# Worked Example: Substitutions in a Nanobody Facing a STAS/SEC14 Domain

The target is a STAS/SEC14 domain-containing protein from Flavobacteriaceae. The binder is a nanobody, a single antibody domain of 113 residues. Both are numbered sequentially from the first residue shown.

Target sequence: MFQSLKNSPFYKEAFNQLSYSFGTFYLFPGFVVAEINEGVVFSWEDHGKTVTEDIGNLYDENGEGLIYITNRVHNYSVNPIGWLQFYKSKYKLKAYVIVTYSKKGYSNTLLEKLFMSANIYRFTALEKAIEWAKKECLVSTSN

Starting nanobody: QVQLQESGGGLVQPGGSLRLSCAASGTYTFGKYMGWYRQAPGKERELVASISKRGRASYAESVEGRFTISRDNVKNTLYLQMNSLKPEDTAMYYCRDYDKQSWGQGTQVTVSS

Predicted complex (target, then binder):
Amino acid sequence: MFQSLKNSPFYKEAFNQLSYSFGTFYLFPGFVVAEINEGVVFSWEDHGKTVTEDIGNLYDENGEGLIYITNRVHNYSVNPIGWLQFYKSKYKLKAYVIVTYSKKGYSNTLLEKLFMSANIYRFTALEKAIEWAKKECLVSTSN
Amino acid sequence: QVQLQESGGGLVQPGGSLRLSCAASGTYTFGKYMGWYRQAPGKERELVASISKRGRASYAESVEGRFTISRDNVKNTLYLQMNSLKPEDTAMYYCRDYDKQSWGQGTQVTVSS
């Protein structure tokens, strides 16, 4: 049906969108959906630091962490050591959610697990990942 | 359906200004993230500006520097100050509550000489 957020019914639910040469980030209350461009080697120094700072300037949920959904529509790789720098910079994730559509897309995420301190969830449909994230955000708001 | 009410639209000359308001009715309380969208005839509805409860605002590139979003959390009112209006700003403007996924009914802005 749809794999990209822009072509989904959720597109209008984002309160902001950050667009970079290397990818697009859609900002929702309590969670972010990331779509990185084909062939990018995502690293903290070249991409992650700037994105994290820009996102932090737009959210009120300081200190609680956000749900981060990586929607792997395109094949790209992550330098997994970047997660150490993320945590050293005092940022947190409430959850790391991986949406993959192929075996290669999933294989690209395996090394990140070694450096990720947040719980990791996997889905094969973007809709299900977003519905899960919305439910988790409601539980947090209630507490 | 809708407990958000926009007002302040109208006809204005190029270079003019308008201030849009969006008020909550009854016991409706704004969510953490609010925004303004617009839809011109024959085009898709597009984001104009958004603002968080703490005042963290962002703007579409086409309006940055000309429009200012603000909110009054006590009165549950959202504002859009529109300056230096252009014919391309002609559209129906909608209030959006992202947390509740609610829309207002819209207010028409027409920029014409």

Every structure and outcome here was computed, not measured, and any of the binding predictions could be mistaken.

## The site and the starting contacts

The nanobody faced two neighboring patches of the target. One ran from Lys12 to Asn16, with Pro29 close by; the other ran from Asn57 to Glu61.

In the binder's first loop (CDR1), Tyr33 packed on the target's Phe15, Pro29 and Tyr59, and its side chain hydrogen-bonded to Asp60 and Glu61. In CDR2, Arg56 formed a salt bridge with Asp60 and hydrogen bonds to the backbone of Asn57 and Tyr59. Ser50, Ser52 and Ser58 made smaller polar contacts, while Lys53 and Arg54 reached Asp60 through their own backbones. In CDR3, Tyr98 packed on Glu13, Ala14, Phe15 and Pro29, flanked by Arg96, Asp99 and Gln101.

Each design below is compared with the current lead, the best design up to that point.

## Arginine in place of Lys32, aspartate in place of Tyr98

Relative to the starting design, binding was predicted to deteriorate greatly, so the start remained the current lead. Lys32, in CDR1, had only grazed the target's Glu61, and arginine kept its positive charge. Tyr98 had packed on Glu13, Ala14, Phe15 and Pro29. The model gave no trustworthy placement for either new residue. A likely reason is that aspartate put a small, charged group where an aromatic ring had been, close to the like-charged Glu13.

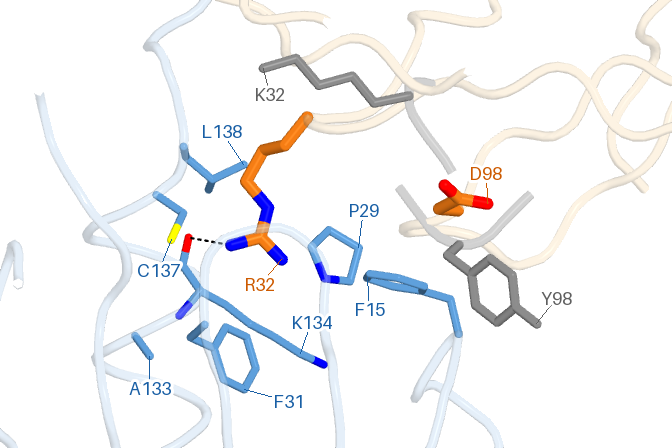
Aspartate in place of Tyr98 and arginine in place of Lys32, near the target's Phe15, Pro29 and Lys134; old side chains are gray, new ones orange and target residues blue. Dashes in these pictures mark polar contacts in a single prediction; the discussion ignores those that don't recur across predictions.

## Phenylalanine in place of Tyr33, leucine in place of Arg56

With these two substitutions, the binder was predicted to rank far below the current lead, which stood. Tyr33 had joined ring packing to hydrogen bonds with Asp60 and Glu61; phenylalanine keeps the ring but has no hydroxyl. Arg56 had paired with Asp60, and leucine carries no charge. Lost polar contacts probably contributed, but the binding pose was uncertain and the two effects cannot be separated.

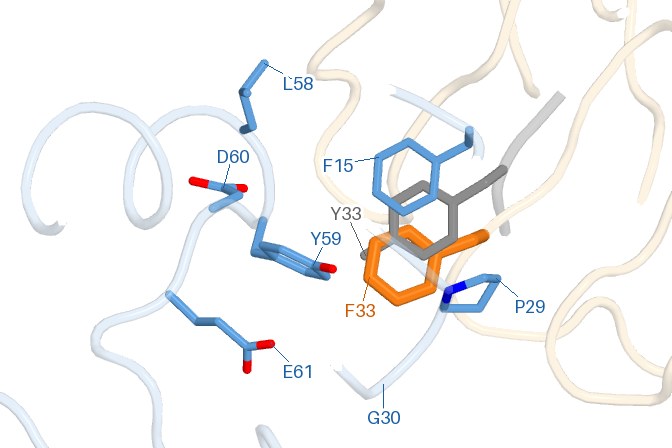
Phenylalanine in place of Tyr33, beside the target's Phe15, Pro29, Tyr59, Asp60 and Glu61.

## Valine in place of Tyr33, threonine in place of Ser58

For this pair, predicted binding was much lower, and the lead was unchanged. Valine offers neither the ring nor the hydroxyl that Tyr33 had used. Ser58, at the far end of CDR2, had hydrogen-bonded to the target's Asn16; threonine keeps a hydroxyl but adds a methyl group. The loss of the tyrosine ring is the plainer explanation, though no reliable pose emerged to test it.

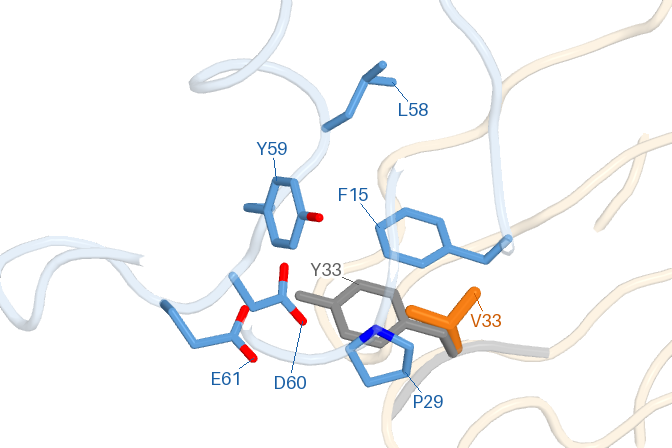
Valine in place of Tyr33, laid onto the earlier design's pose, near the target's Phe15, Pro29, Tyr59 and Asp60.

## Isoleucine in place of Lys53, phenylalanine in place of Gln101

If the binder took on these substitutions, its complex with the target was expected to form far less readily; the lead stayed. Lys53 had bonded to Asp60 through its backbone, which isoleucine also possesses, so that contact alone does not explain the result. Gln101, in CDR3, had packed on Glu13. Phenylalanine may suit that charged neighbor poorly, but the model did not settle on a dependable arrangement.

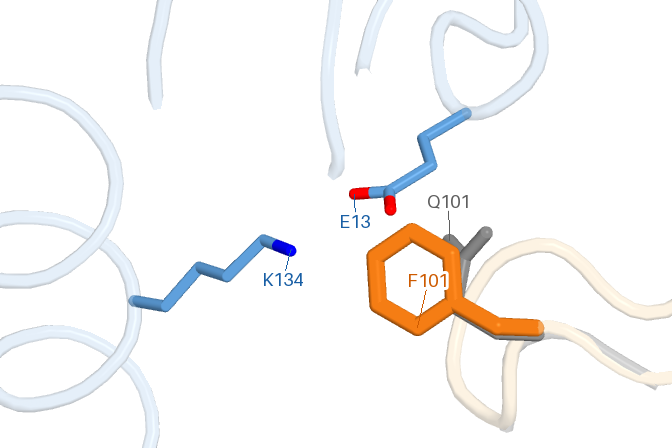
Phenylalanine in place of Gln101, laid onto the earlier design's pose, with the target's Glu13 and Lys134.

## Threonine in place of Ser50, phenylalanine in place of Tyr98

After these substitutions, the binder was predicted to show a gain in affinity, and it became the current lead. The visible contacts do not account for this. Ser50 had hydrogen-bonded to the backbone of Phe15, whereas Thr50 only brushed Phe15 and Asn16. Phe98 still packed on Ala14 and Phe15, but no longer on Glu13 or Pro29. One possible reason is that phenylalanine kept the aromatic ring without bringing a hydroxyl to a largely nonpolar spot.

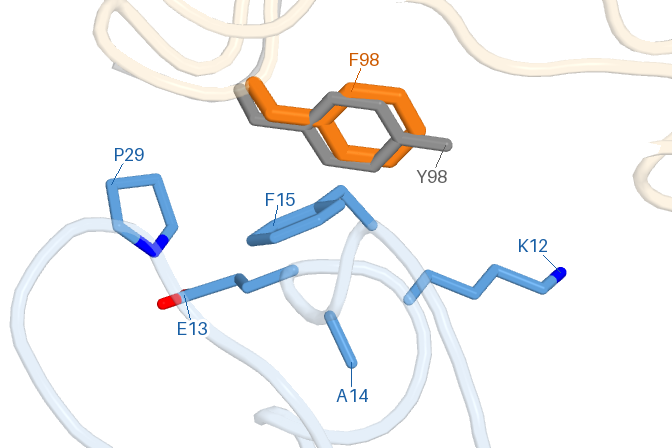
Phenylalanine in place of Tyr98, near the target's Glu13, Ala14, Phe15 and Pro29.

## Serine in place of Arg54, glutamate in place of Arg96

When serine and glutamate were modeled at these positions, the complex was predicted to be stabilized, and this design became the new lead. Ser54 kept the backbone hydrogen bond to Asp60 and added one from its side chain. In CDR3, Arg96 had bonded to the backbone of Lys12; Glu96 made only slight contact with that residue. Glutamate's charge is opposite to that of Lys12, which may have helped.

Elsewhere, the framework residues Arg45 and Leu47 now packed on Lys12 and Phe15, while Lys32 and Tyr33 lost their contacts with Glu61. The separate contributions remain unknown.

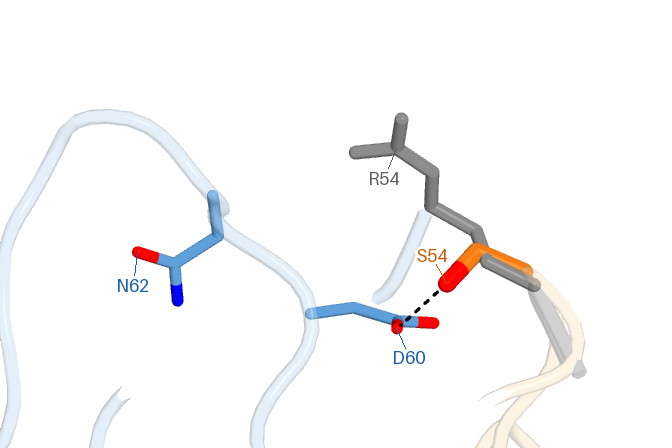
Serine in place of Arg54, beside the target's Asp60 and Asn62.

## Serine in place of Arg56, leucine in place of Phe98

Against the new lead, predicted binding deteriorated severely, and the lead was kept. Arg56 had held Asp60 by a salt bridge and bonded to the backbone of Gly56, Asn57 and Tyr59. Serine is too short and uncharged to replace all of that. Leucine is greasy like Phe98 but lacks its flat ring. Either loss could have mattered, and the predicted pose was too uncertain to tell.

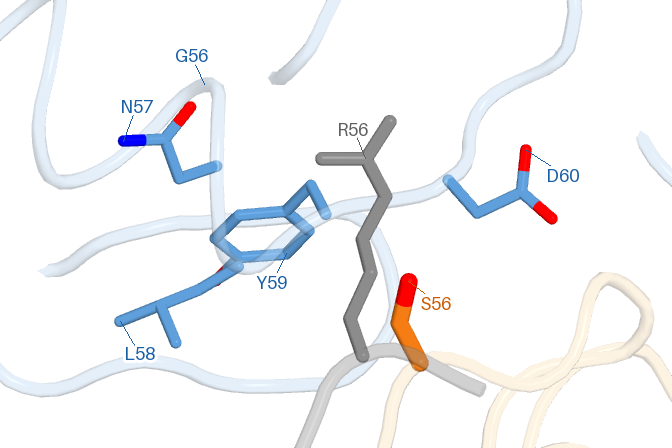
Serine in place of Arg56, near the target's Gly56, Asn57, Tyr59 and Asp60.

## Asparagine in place of Lys32, tryptophan in place of Tyr33

With this pair, the binder was predicted to rank far below the current lead, which was retained. Lys32 now did little more than graze Asn62. Tyr33 still packed on Phe15, Pro29 and Tyr59 and bonded to the backbone of Asp60. Tryptophan is aromatic but bulkier, and it lacks tyrosine's hydroxyl; poor fit is a reasonable inference, although no firm pose was found.

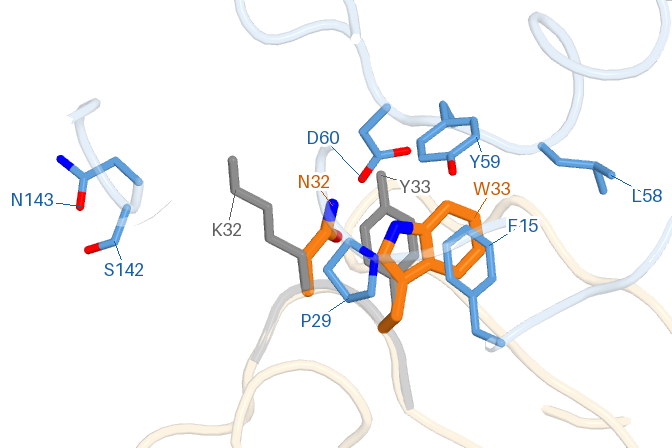
Tryptophan in place of Tyr33 and asparagine in place of Lys32, laid onto the earlier design's pose, near the target's Phe15, Pro29, Tyr59 and Asp60.

## Asparagine in place of Tyr33, proline in place of Phe98

For this design, binding was predicted to be much lower, so the lead did not change. Both substitutions removed an aromatic ring: Tyr33 had packed on Phe15, Pro29 and Tyr59, and Phe98 on Ala14 and Phe15. Losing two rings beside Phe15 probably weakened the nonpolar contact there, but the model placed neither replacement with confidence.

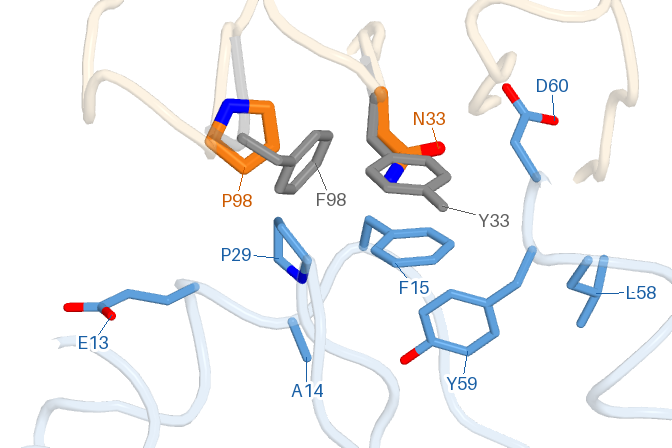
Asparagine in place of Tyr33 and proline in place of Phe98, laid onto the earlier design's pose, near the target's Ala14, Phe15, Pro29 and Tyr59.

## Glutamine in place of Lys32, isoleucine in place of Phe98

If the binder carried these substitutions, the complex was expected to form far less readily, and the lead stood. Glutamine removed the positive charge of Lys32, whose contact with Asn62 was already slight. Isoleucine kept Phe98 nonpolar but not aromatic. The missing ring is the likelier cause, given how little Lys32 touched, though the pose was unresolved.

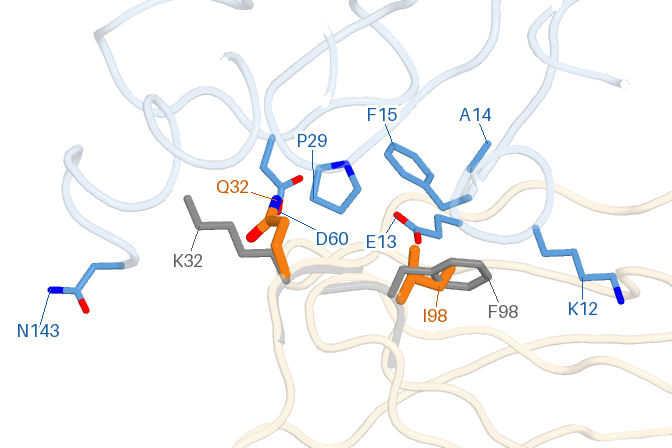
Isoleucine in place of Phe98 and glutamine in place of Lys32, laid onto the earlier design's pose, near the target's Ala14, Phe15, Pro29 and Asp60.

## Serine in place of Tyr33, tyrosine in place of Phe98

After these substitutions, the binder was predicted to show a large loss in affinity relative to the lead, which was kept. Serine has a hydroxyl but no ring with which to replace Tyr33's packing. Tyrosine at position 98 restored the starting residue there. The loss at position 33 offers the simpler explanation, but without a credible pose it remains an inference.

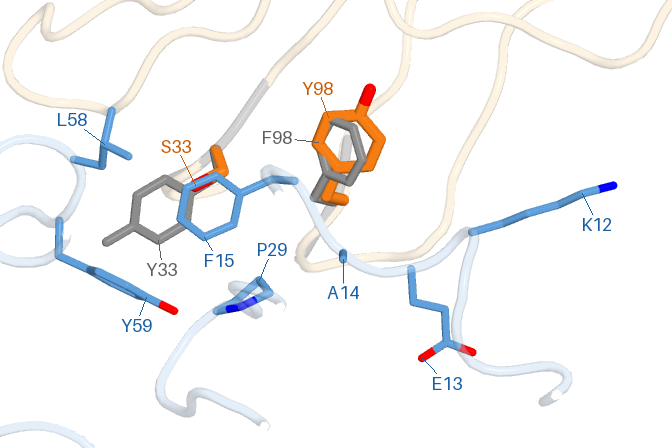
Tyrosine in place of Phe98 and serine in place of Tyr33, laid onto the earlier design's pose, near the target's Ala14, Phe15, Pro29 and Tyr59.

## Arginine in place of Tyr33, tryptophan in place of Phe98

When this pair was modeled, the complex was predicted to be strongly destabilized; the lead remained. Arginine put a charge where Tyr33 had packed its ring against Phe15, Pro29 and Tyr59. Tryptophan kept an aromatic group at position 98 but enlarged it. Charge in one place and bulk in the other may both have been unfavorable, and the uncertain pose does not separate them.

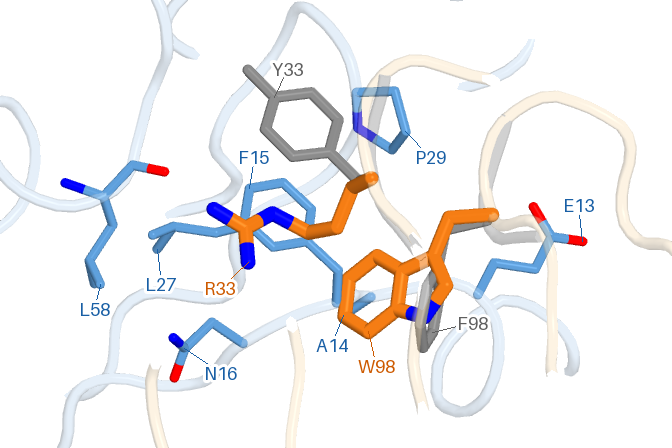
Arginine in place of Tyr33 and tryptophan in place of Phe98, laid onto the earlier design's pose, near the target's Ala14, Phe15 and Pro29.

## Tyrosine in place of Lys32, threonine in place of Ser52

Compared with the current lead, predicted binding deteriorated greatly, and that lead was carried forward. Lys32 had made only a passing contact with Asn62, while Ser52 in CDR2 had hydrogen-bonded to Asp60. Threonine could in principle keep such a bond, so the old contacts do not clearly explain the size of the drop. Added bulk at both positions is one possibility.

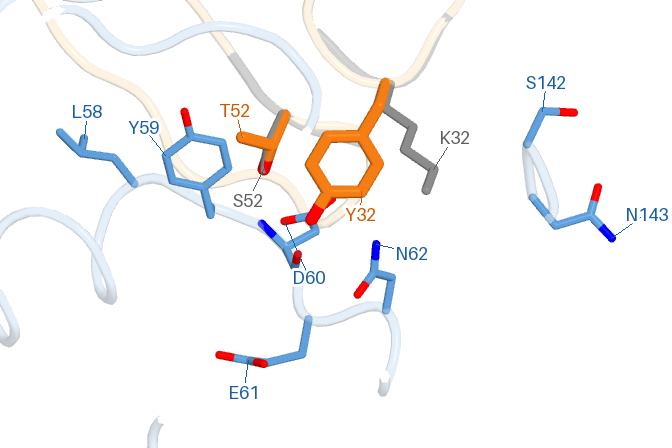
Tyrosine in place of Lys32 and threonine in place of Ser52, laid onto the earlier design's pose, near the target's Tyr59, Asp60 and Asn62.

## Phenylalanine in place of Tyr33, tyrosine in place of Ser58

With these substitutions, the binder was predicted to rank well below the lead, which held its place. Phenylalanine again removed the hydroxyl that had bonded to the backbone of Asp60. Tyrosine replaced the small Ser58, which had bonded to Asn16, with a much larger side chain. Lost polarity and added bulk are both plausible causes; no secure pose was available to choose between them.

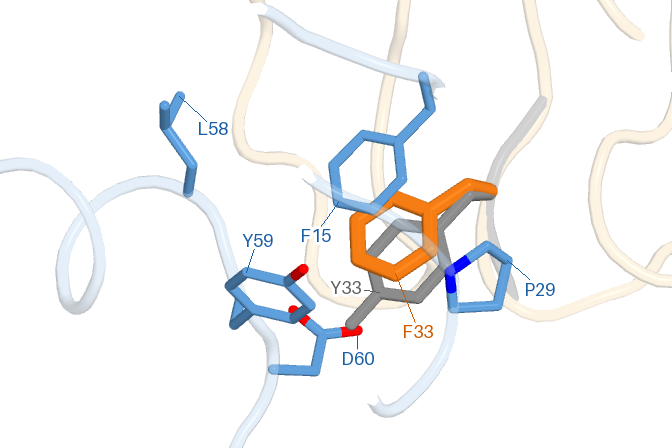
Phenylalanine in place of Tyr33, laid onto the earlier design's pose, near the target's Phe15, Pro29, Tyr59 and Asp60.

## Asparagine in place of Ser54, glutamine in place of Arg56

For this pair, binding was predicted to be lower, though the drop was less severe than in the other weaker designs so far; the lead was unchanged. Asn54 kept its backbone hydrogen bond to Asp60 and packed on that residue, but lost the side-chain bond. Gln56 kept only a bond to the backbone of Asn57. Glutamine is uncharged, so the missing salt bridge with Asp60 probably contributed.

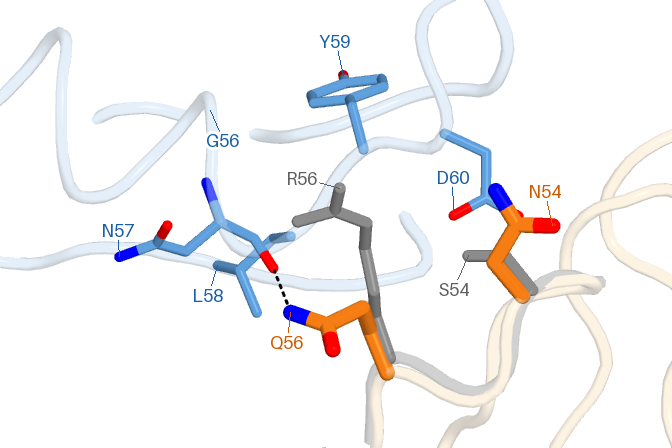
Glutamine in place of Arg56 and asparagine in place of Ser54, near the target's Asn57, Tyr59 and Asp60.

## Arginine in place of Thr50, arginine in place of Ser58

If both arginines were introduced, the complex was expected to form far less readily, and the lead was retained. In that lead, Thr50 packed on Phe15 and Ser58 bonded to Asn16. Two long, charged side chains replaced two small ones. Crowding is a sensible inference, but the model gave no convincing pose to confirm it.

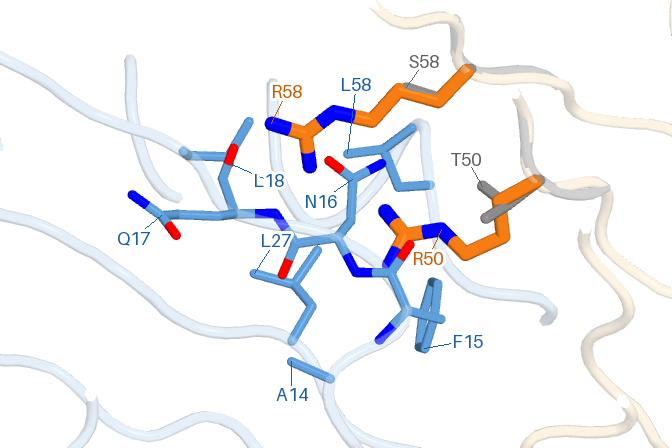
Arginine in place of Ser58 and of Thr50, laid onto the earlier design's pose, near the target's Phe15, Asn16 and Leu58.

## Tyrosine in place of Phe98, threonine in place of Asp99

After this change, the binder was predicted to show a large loss in affinity relative to the lead, which stayed in place. Tyr98 still packed on Ala14 and Phe15. Thr99 touched Pro29 only lightly, where Asp99 had packed on it, and Leu47 lost its contact with Phe15. These modest changes do not fully explain so large a drop.

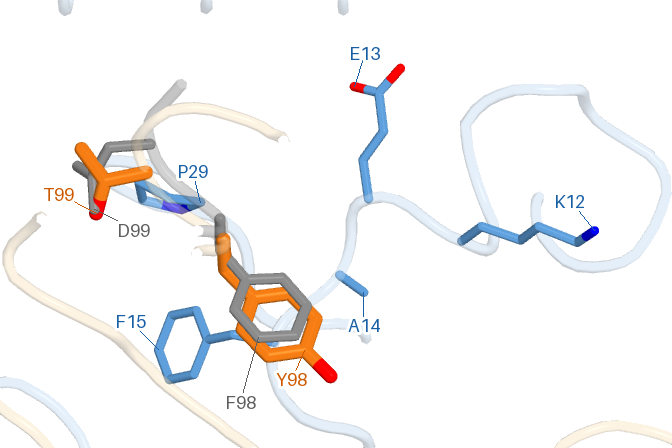
Tyrosine in place of Phe98 and threonine in place of Asp99, near the target's Ala14, Phe15 and Pro29.

## The final design

The best design overall was the one with threonine at 50, serine at 54, glutamate at 96 and phenylalanine at 98. It was predicted to bind far better than the start, with moderate confidence in its interface.

Final nanobody: QVQLQESGGGLVQPGGSLRLSCAASGTYTFGKYMGWYRQAPGKERELVATISKSGRASYAESVEGRFTISRDNVKNTLYLQMNSLKPEDTAMYYCEDFDKQSWGQGTQVTVSS

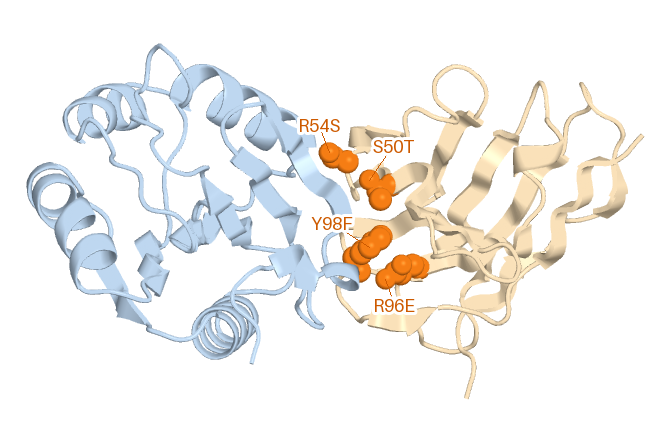
The whole final complex, with the target pale blue, the binder pale orange and the side chains that differ from the start shown as orange spheres.

## What this target wants from a binder

The predictions favor a tyrosine at binder position 33, where a ring meets Phe15, Pro29 and Tyr59 and a hydroxyl reaches the backbone of Asp60. Phenylalanine, tryptophan, valine, asparagine, serine and arginine all fared far worse there, and none supplies both features. Each was tested alongside another substitution, however.

They also favor arginine at 56, whose charge suits Asp60; leucine, serine and glutamine all accompanied weaker predictions. At 98, phenylalanine appeared in both improved designs. Aspartate, leucine, isoleucine, proline, tryptophan and a return to tyrosine did not help, again always in pairs.

Small side chains look preferable at 50, 54 and 58, near Phe15, Asp60 and Asn16. Threonine at 50 and serine at 54 came with gains, whereas arginine at 50 and larger residues at 58 came with large losses. Glutamate at 96 is a reasonable match for Lys12, though its own effect was never isolated. Evidence is thinner for keeping Lys32, Ser52, Lys53, Asp99 and Gln101, but no design that altered them improved.

The predictions therefore advise against removing the ring or hydroxyl at 33, the positive charge at 56 or the phenylalanine at 98, and against adding bulk beside Asn16. Testing these substitutions singly would show which effects are truly their own.